# Nanobody design against a pyridoxamine 5'-phosphate oxidase family protein

The target is a pyridoxamine 5'-phosphate oxidase family protein from Leptotrichiaceae, and the sequence may represent just one domain.

Target sequence: MDIKKEFETIMKDQAQIALATSVNDIPNVRITNFFYCGDSKALFFGSAKNSKKIEEFASNSHVAFTTVPKNESKYVRAQGIIKKSEKTVYDVKEAFVAKNPKMEFIIDNFGDNLDLFEIPLSEVTVTLENQEVHKLKL

Starting nanobody, numbered sequentially along the chain: QVQLQESGGGLVQAGGSLRLSCAASAAISQFDVVGWYRQAPGKERAAAAAAFGNVSRPAADSVKGRFTISRDNAKNTVYLQMNSLKPEDTAVYYCAAWRFDYGEYDYWGQGTQVTVSS

Predicted structure:
């Protein structure tokens, strides 16, 4: 059993996460598109400048997520510290578009109005079929 | 399920103006992206104008300076102001919206005809 391979497959194939935040003990959650970069061991997503969730990140950078399976029971959960990336969405356009073709239109027309955020990952929880749960240190 | 309904199309002389409206059945403020697309007979549907958050732009050089997209969150409505209309602007115009974070959820209206006579 190669749990790292299972992790990488889930992060490649699943398109969205549910991203949880908390401000003053009040939680919030939303779906967002993402991609994972194995080289940097970080999850990336773009956000419109001045969106409400950016204010939540600035108030409390501790976040959690689950991937959102569509036609399967496998998923990945993790916690992390979110930060604004030094990269722009233009720098990572190919990775976004490979995973979500709709990102091409958005980046091409509105990339200047997006910020790129990243969540470095050190440990993830991988859930497989039949609720088989594994912790994986990256 | 969000429904979008266009209105304001019609027949107009070249050089004239029209304002299209797109009424949404849910709060339009929840959408990061709104746009107007058009399809002329025998052509593919193409972006005419789009807005992301507070930023808007024409989507084609042929409409630059002539078309302006805006939204009024209080009225749950997206607008397309079309000035200096030309016969080549004749098309069915569609309103579209989605959340940036929900890239899989596109919402489209049924379209409104704009006809520009020479």
């Amino acid at each position: 059993m190669d749990i790292k391979k299972e992790f990488e497959t889930i992060m490649k194939d699943q398109a969205q996460i549910a991203l949880a935040t908390s401000v003053n003990d009040i939680p919030n959650v939303r779906i967002t598109n993402f991609f994972y970069c194995g080289d940097s061991k970080a999850l990336f997503f773009g956000s419109a400048k001045n969106s409400k969730k950016i204010e939540e990140f600035a108030s409390n950078s501790h976040v959690a997520f689950t991937t959102v399976p569509k036609n399967e029971s496998k998923y990945v959960r993790a916690q992390g510290i979110i930060k604004k990336s030094e990269k722009t969405v233009y720098d990572v356009k190919e990775a976004f578009v490979a995973k979500n073709p709709k990102m091409e239109f958005i980046i091409d027309n509105f990339g200047d109005n997006l910020d790129l955020f990243e969540i470095p990952l050190s440990e993830v929880t991988v859930t497989l079929e039949n609720q088989e749960v594994h912790k994986l240190k990256l | 399920q969000v429904q979008l309904q266009e209105s304001g199309g019609g027949l107009v002389q070249a050089g004239g103006s029209l304002r299209l409206s797109c009424a949404a059945s849910a709060a339009i403020s929840q959408f990061d992206v709104v746009g107007w697309y058009r399809q002329a007979p025998g052509k593919e549907r193409a972006a005419a104008a789009a807005a992301f958050g507070n930023v808007s732009r024409p989507a084609a050089d042929s409409v630059k300076g002539r078309f302006t997209i805006s939204r009024d969150n209080a009225k749950n409505t997206v607008y397309l102001q079309m000035n200096s209309l030309k016969p080549e602007d004749t098309a069915v115009y569609y309103c579209a919206a989605w959340r940036f974070d929900y890239g899989e959820y596109d919402y489209w209206g049924q379209g409104t005809q704009v006809t520009v006579s020479s």

The site spans target helices bearing K53, K102, M103, F105, I106, N109 and F110, and strands bearing Q16, I31 to N33, G46 to A48 and L114. Target N100 and N113 lie in loops. The nanobody approaches mainly through its CDR2 and CDR3 loops.

All structures and effects on binding are computed, and none has been tested experimentally. Each candidate is built on and compared with the working design, the best so far.

## CDR2 and CDR3 across the helices and strands

The first candidate combines V55→I and R57→Q in CDR2 with D106→Y in CDR3. V55 rests against target N113, R57 lies on target F110 and hydrogen-bonds to the N109 backbone, and D106 forms a salt bridge with target K102. I'd call this set a predicted loser for binding. The variant cannot be placed reliably on the target. Removing a salt bridge and shortening a hydrogen-bond donor are plausible costs, but they cannot be separated.

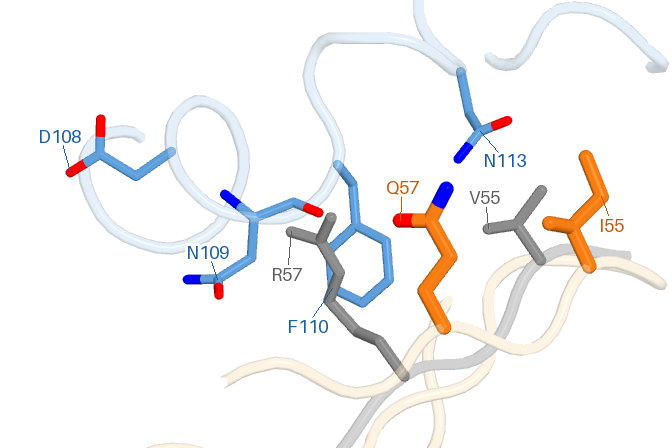
R57→Q and V55→I near target N109, F110 and N113, with old side chains in gray, new ones in orange and target residues in blue. Only one of the repeated predictions is pictured each time, with dashes for its possible hydrogen bonds; some don't hold up in repeat predictions, and the text doesn't count them.

Next come A51→S in CDR2 and F100→W in CDR3. A51 only grazes target F110, while F100 sits among target G46, S47, M103, I106 and L114. Introducing the pair leaves predicted affinity about unchanged, and it is not kept. S51 remains peripheral. W100 retains target G46 and M103 and adds a backbone hydrogen bond to N33, but leaves S47, I106 and L114. Binder E104 gains a salt bridge with target K70, so polar gains may offset lost packing.

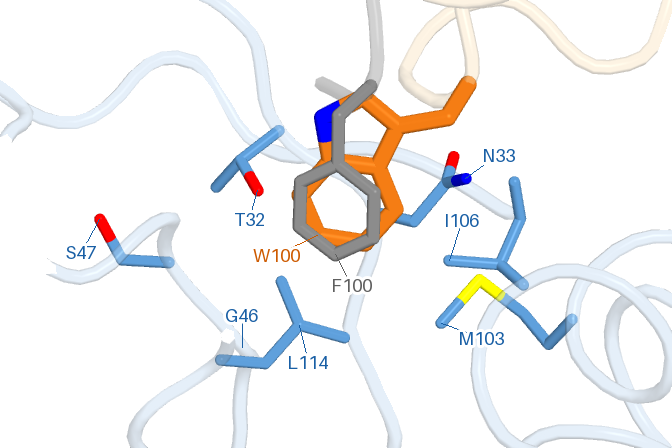
F100→W among target N33, G46, S47, M103, I106 and L114.

Another candidate makes F52→Y, F100→M and D106→S. F52, in CDR2, meets a hydrophobic patch of target A48, I106, F110 and L114. F100 shares part of that patch, and D106 pairs with target K102. Put simply, this binder is expected to stick less tightly. No dependable bound structure emerges, though a hydroxyl facing nonpolar surface, a more flexible side chain at 100 and the missing charge could each contribute.

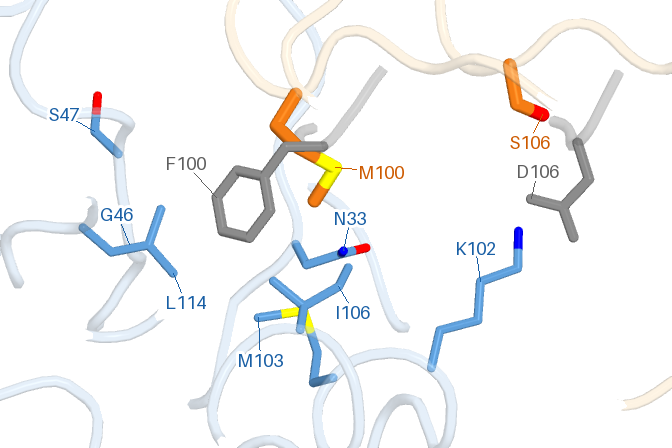
F100→M and D106→S beside target G46, S47, K102, M103 and L114.

F52→H and Y102→N change the ring on that same patch and the CDR3 ring that leans on target I31. Once they are made, the modeled interaction is undermined. The new contacts are uncertain. Both replacements are smaller and more polar, which probably suits these hydrophobic partners poorly.

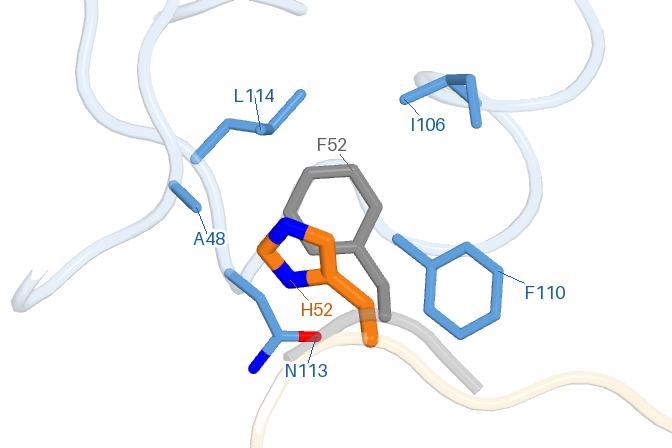
F52→H, with the variant laid onto the earlier design's pose, near target A48, I106, F110 and L114.

D101→S and Y102→S alter the stretch of CDR3 along the target strands. D101 touches target T32, bonds backbone to backbone with N33 and forms a salt bridge with K53, while Y102 covers target I31. Following these substitutions, the complex is predicted to be less stable. Its geometry is unresolved. Serine could keep a backbone bond, but it supplies neither the charge nor the ring, and either loss may matter.

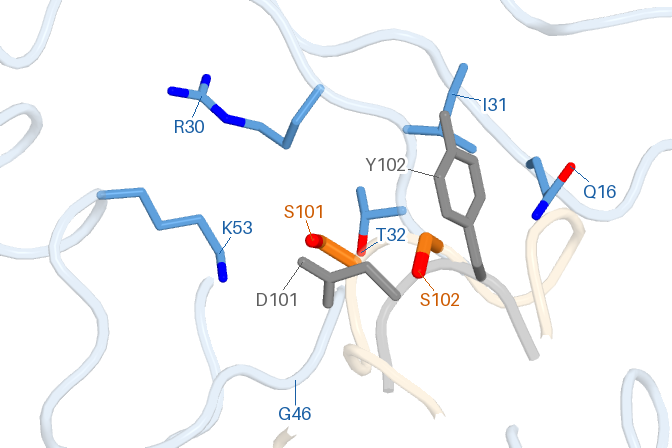
D101→S and Y102→S alongside target Q16, I31, T32 and K53.

## The surface around target F110 and L114

A51→L, F52→Y and R57→F all fall in CDR2. Each original residue meets target F110, A51 only faintly, and R57 also bonds to the target N109 backbone. In predicted binding, this set falls far below the working design, which is still the starting nanobody. There is no trustworthy placement to inspect, so crowding around target F110 by the added bulk is only a possible explanation.

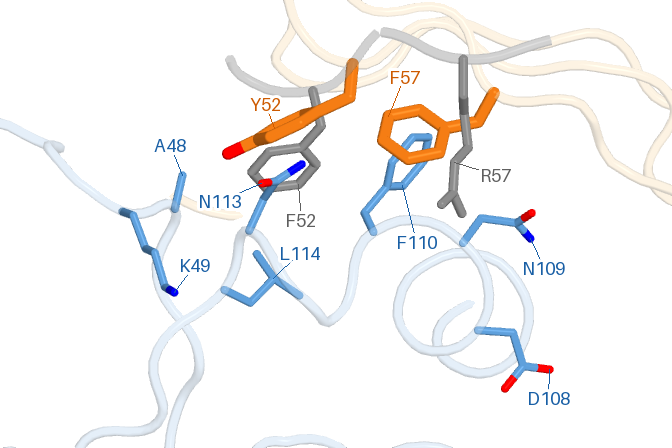
F52→Y and R57→F near target A48, N109, F110, N113 and L114.

R57→A and F100→V shorten a side chain in each loop. R57 engages target N109 and F110, and F100 reaches from target G46 and S47 to M103, I106 and L114. I'd call this pair a predicted winner, and it becomes the working design. A57 lies against target N109 and F110, and V100 against target I106 and L114. Binder P58 now meets target N109 and binder E104 pairs with target K70, although binder V33 leaves target I106. Compact nonpolar side chains may let the loops settle better, but neither substitution can be credited alone.

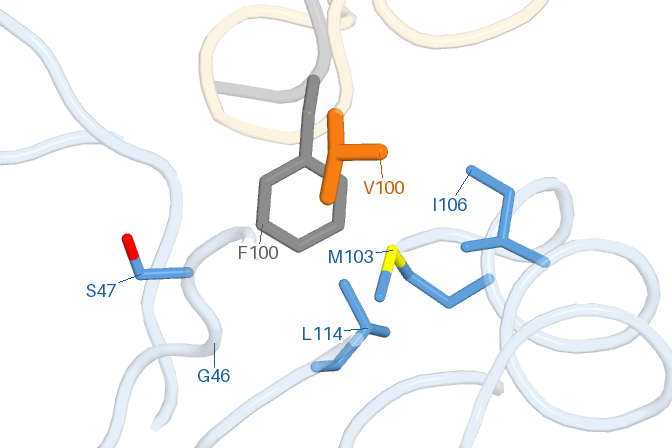
F100→V among target G46, S47, M103, I106 and L114.

F52→L and P58→R follow in CDR2. F52 now contacts target A48, F110, N113 and L114, and P58 contacts target N109. Introducing them increases predicted affinity, and both are carried forward. L52 gives up target A48 but holds the rest, while R58 stretches across target F105, N109 and F110. Binder V33 regains target I106, binder W98 reaches target M103, and binder Y37 bonds to the target K102 backbone. Binder A50 slips off target F110, and A57 loses its contacts. The likely benefit is a better overall fit along the helices, with position 52 still hydrophobic.

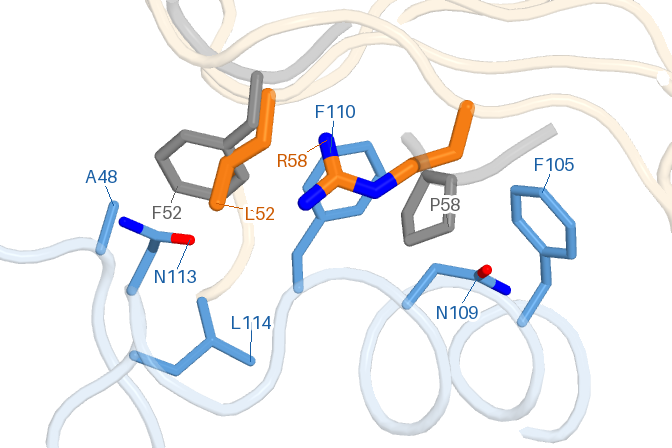
F52→L and P58→R against target A48, F105, N109, F110 and L114.

## Both loops and the target region from N100 to F110

The next candidate carries S56→T, R58→K and G103→I. S56 brushes target F110, R58 spans target F105, N109 and F110, and G103 in CDR3 makes a backbone hydrogen bond to target Q16. Put simply, the binder is predicted to hold less tightly, and the set is dropped. The pose shifts: T56 stays marginal, K58 has only a backbone bond to target N109, and I103 meets target N100, K102, M103 and I106. Binder Y37 and W98 both lose target K102. The new packing apparently fails to repay what the shift costs.

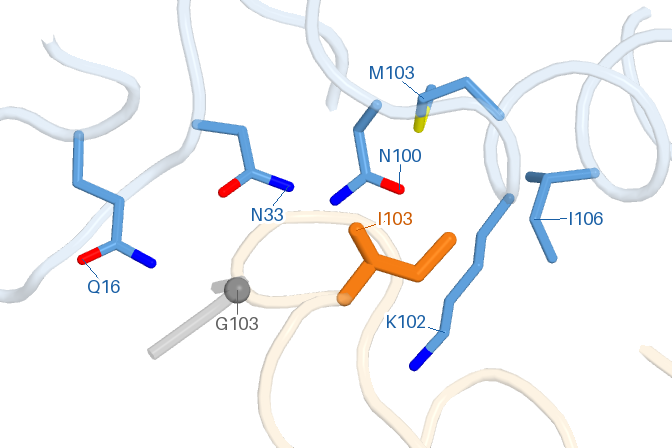
G103→I near target Q16, N100, K102, M103 and I106.

L52→M and G103→P replace the leucine against target F110, N113 and L114 and the glycine bonded to target Q16. Once they are made, the computed interaction is weakened, so the working design stands. M52 adds target A48, and P103 touches target N33 and makes a backbone bond to K102. Binder S56 and R58 gain hydrogen bonds, while Y37 loses its bond and V55 leaves target F110 and N113. These mixed changes do not explain the decline.

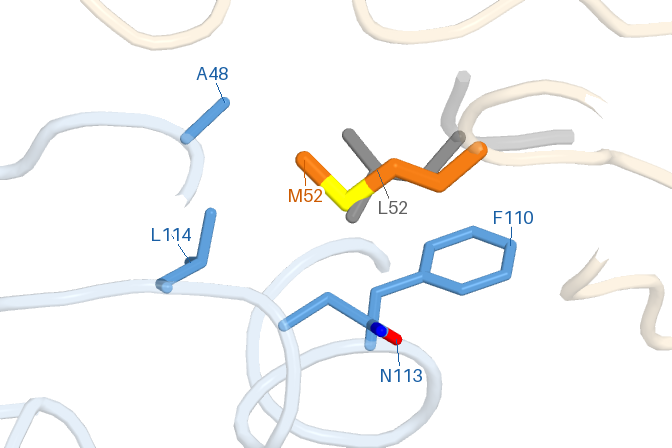
L52→M beside target A48, F110, N113 and L114.

V33→I, A59→G and V100→R involve CDR1, CDR2 and CDR3 respectively. V33 touches target I106, A59 skims target F105, and V100 now nestles among target G46, S47, M103 and L114. Following these changes, the modeled complex is far less stable, with no reliable bound arrangement. A long, charged arginine in a largely nonpolar recess is the natural suspect, although extra bulk at 33 or a looser backbone at 59 could share the blame.

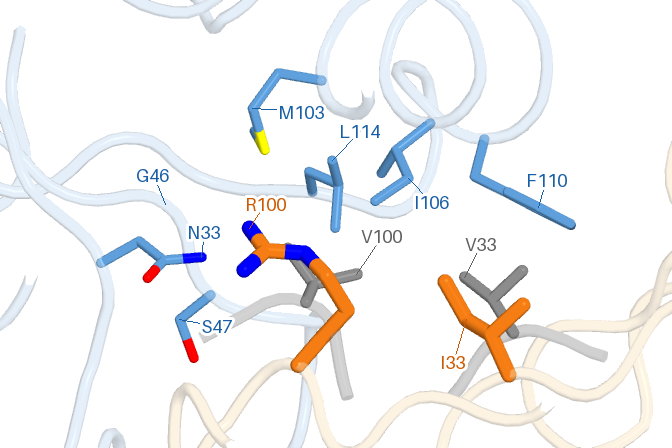
V100→R and V33→I near target G46, S47, M103, I106 and L114.

G103→P is now paired with its CDR3 neighbor E104→D. G103 bonds to target Q16, and E104 makes only glancing contact with target Q16 and I31. This set outperforms the working design in predicted binding and replaces it. P103 fits against target N33, N100 and M103, with a backbone bond to K102. D104 hydrogen-bonds to target Q16, N33 and N100. Binder Y102 also reaches target Q16, though Y37 loses its bond and R58 and W98 shed some packing. The shorter acid seems to put its carboxylate right among the target's amide side chains, perhaps helped by proline stiffening the loop. Since the same proline loses alongside L52→M, it is no guarantee of a gain.

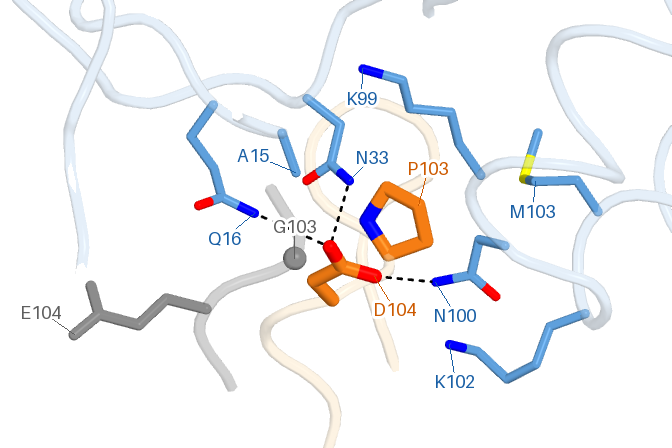
E104→D and G103→P, with the old binder laid onto the new pose, near target Q16, N33, N100, K102 and M103.

A50→M in CDR2 comes with W98→E and R99→S in CDR3. A50 abuts target F105, W98 lies across target K102 and I106, and R99 scarcely reaches target I31. I'd call this set a heavy loser in predicted binding. Its contacts cannot be assigned with confidence. Methionine may crowd target F105, and glutamate probably cannot replace tryptophan's broad nonpolar face, even with a lysine nearby.

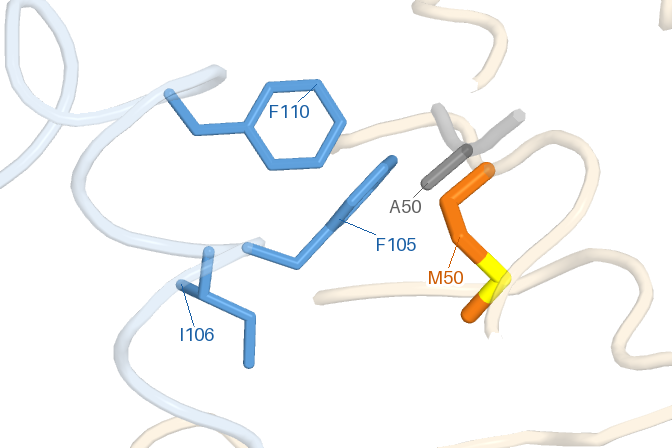
A50→M facing target F105, I106 and F110.

## The edges near target I31 and N113

A57→T and R99→N change lightly engaged positions: A57 has no consistent target partner, and R99 just brushes target I31. Introducing them leaves computed affinity essentially unchanged, and the pair is not adopted. T57 grazes target F110, and N99 makes no lasting contact. Binder A50 and S56 pick up target F110 as binder V55 leaves target F110 and N113. Both substituted positions probably contribute little here.

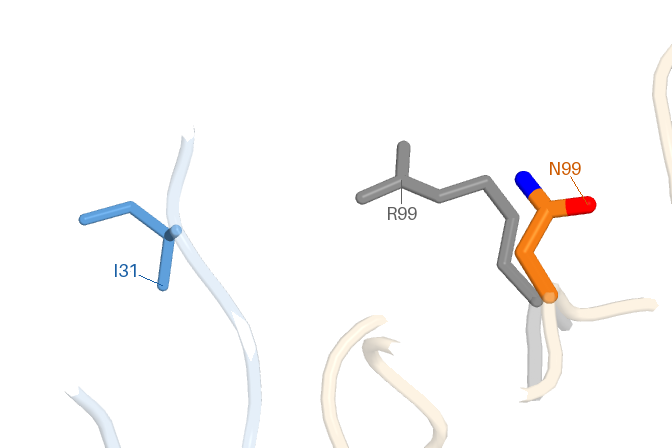
R99→N near target I31.

S56→R, A57→T and R58→A rework a stretch of CDR2. S56 is barely within reach of target F110, A57 is free, and R58 lies on target N109 and F110 while bonding to the N109 backbone. Put simply, this binder is expected to stick more tightly, and all three substitutions are kept. R56 runs along target F110 and N113, which binder V55 vacates, and hydrogen-bonds to N113. A58 sits against target F105, N109 and F110, T57 remains marginal, and binder D104 adds a backbone bond to target N33. Arginine's reach may be better used from 56, with alanine sufficient to meet the helix at 58.

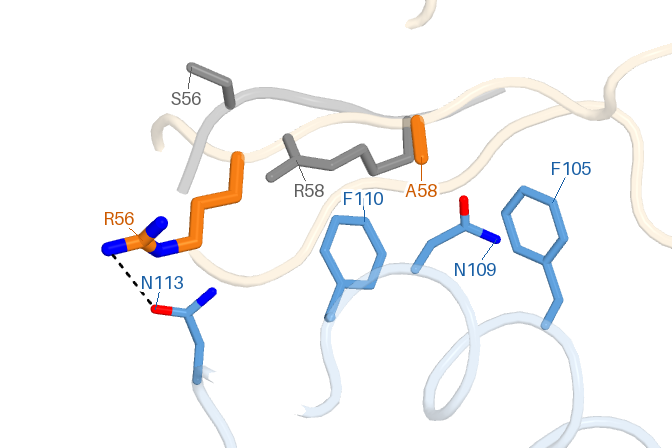
R58→A and S56→R along target F105, N109, F110 and N113.

## CDR3 along the target strands

V100→M, D101→E and P103→V all lie in CDR3. V100 contacts target G46, S47 and L114; D101 engages target T32, N33 and K53; and P103 meets target N33, N100, K102 and M103. Once these are made, the predicted interaction is severely undermined. E101 and V103 keep their predecessors' contacts, but M100 retains only target L114. Binder D32 leaves target A48, and binder L52 leaves target L114. There are gains too, including a salt bridge from binder R56 to target D112. Longer side chains and the loss of proline's rigidity may unseat the loop, though the contacts do not account for so large a drop.

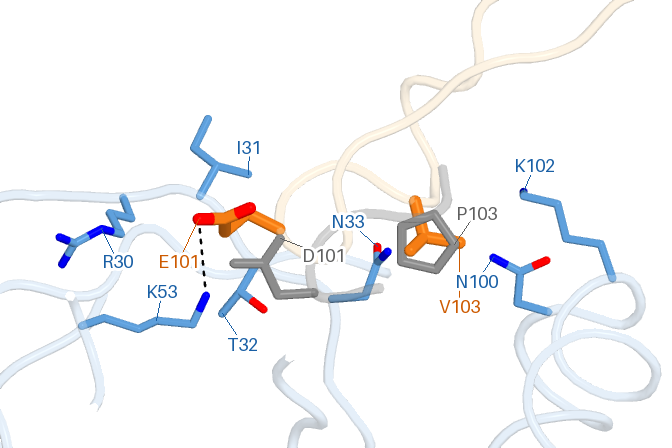
D101→E and P103→V beside target T32, N33, K53, N100 and K102.

## The whole interface

The best design carries F52→L, S56→R, R57→T, P58→A, F100→V, G103→P and E104→D. It is predicted to bind far better than the starting nanobody, and its interface is modeled with confidence.

Final sequence: QVQLQESGGGLVQAGGSLRLSCAASAAISQFDVVGWYRQAPGKERAAAAAALGNVRTAAADSVKGRFTISRDNAKNTVYLQMNSLKPEDTAVYYCAAWRVDYPDYDYWGQGTQVTVSS

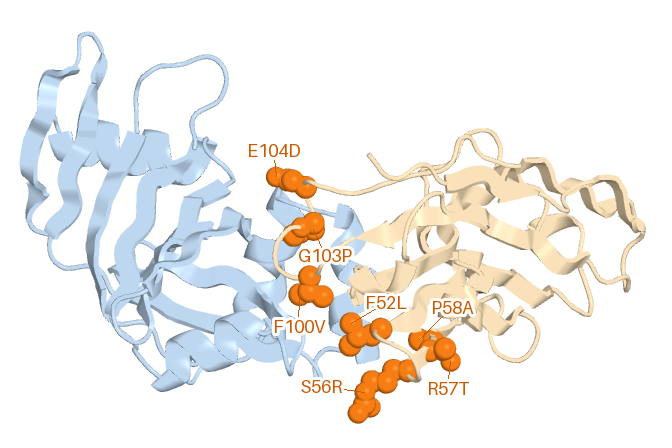
The final complex, with the target in pale blue, the binder in pale orange and side chains that differ from the start as orange spheres.

The predictions favor compact hydrophobic side chains over the target's nonpolar surface: leucine at binder 52 against target F110 and L114, valine at 100 against target G46, S47 and L114, and alanines at 50 and 58 against target F105. Binder V33 and W98 cover target I106, and the ring of binder Y102 covers target I31.

Around that core, they favor polar groups with the right reach. Binder D101 and D106 pair with target K53 and K102 respectively. Aspartate at 104, next to proline at 103, bonds to target Q16, N33 and N100, and arginine at 56 reaches target N113. Binder positions 57 and 99 appear tolerant of modest changes.

The predictions disfavor sets that put polar rings at 52, methionine or arginine at 100, or extra bulk at 50 and 51, as well as those that remove the aromatics at 98 and 102 or the aspartates at 101 and 106. Every substitution is assessed in company with others, so these preferences are best supported in the combinations described.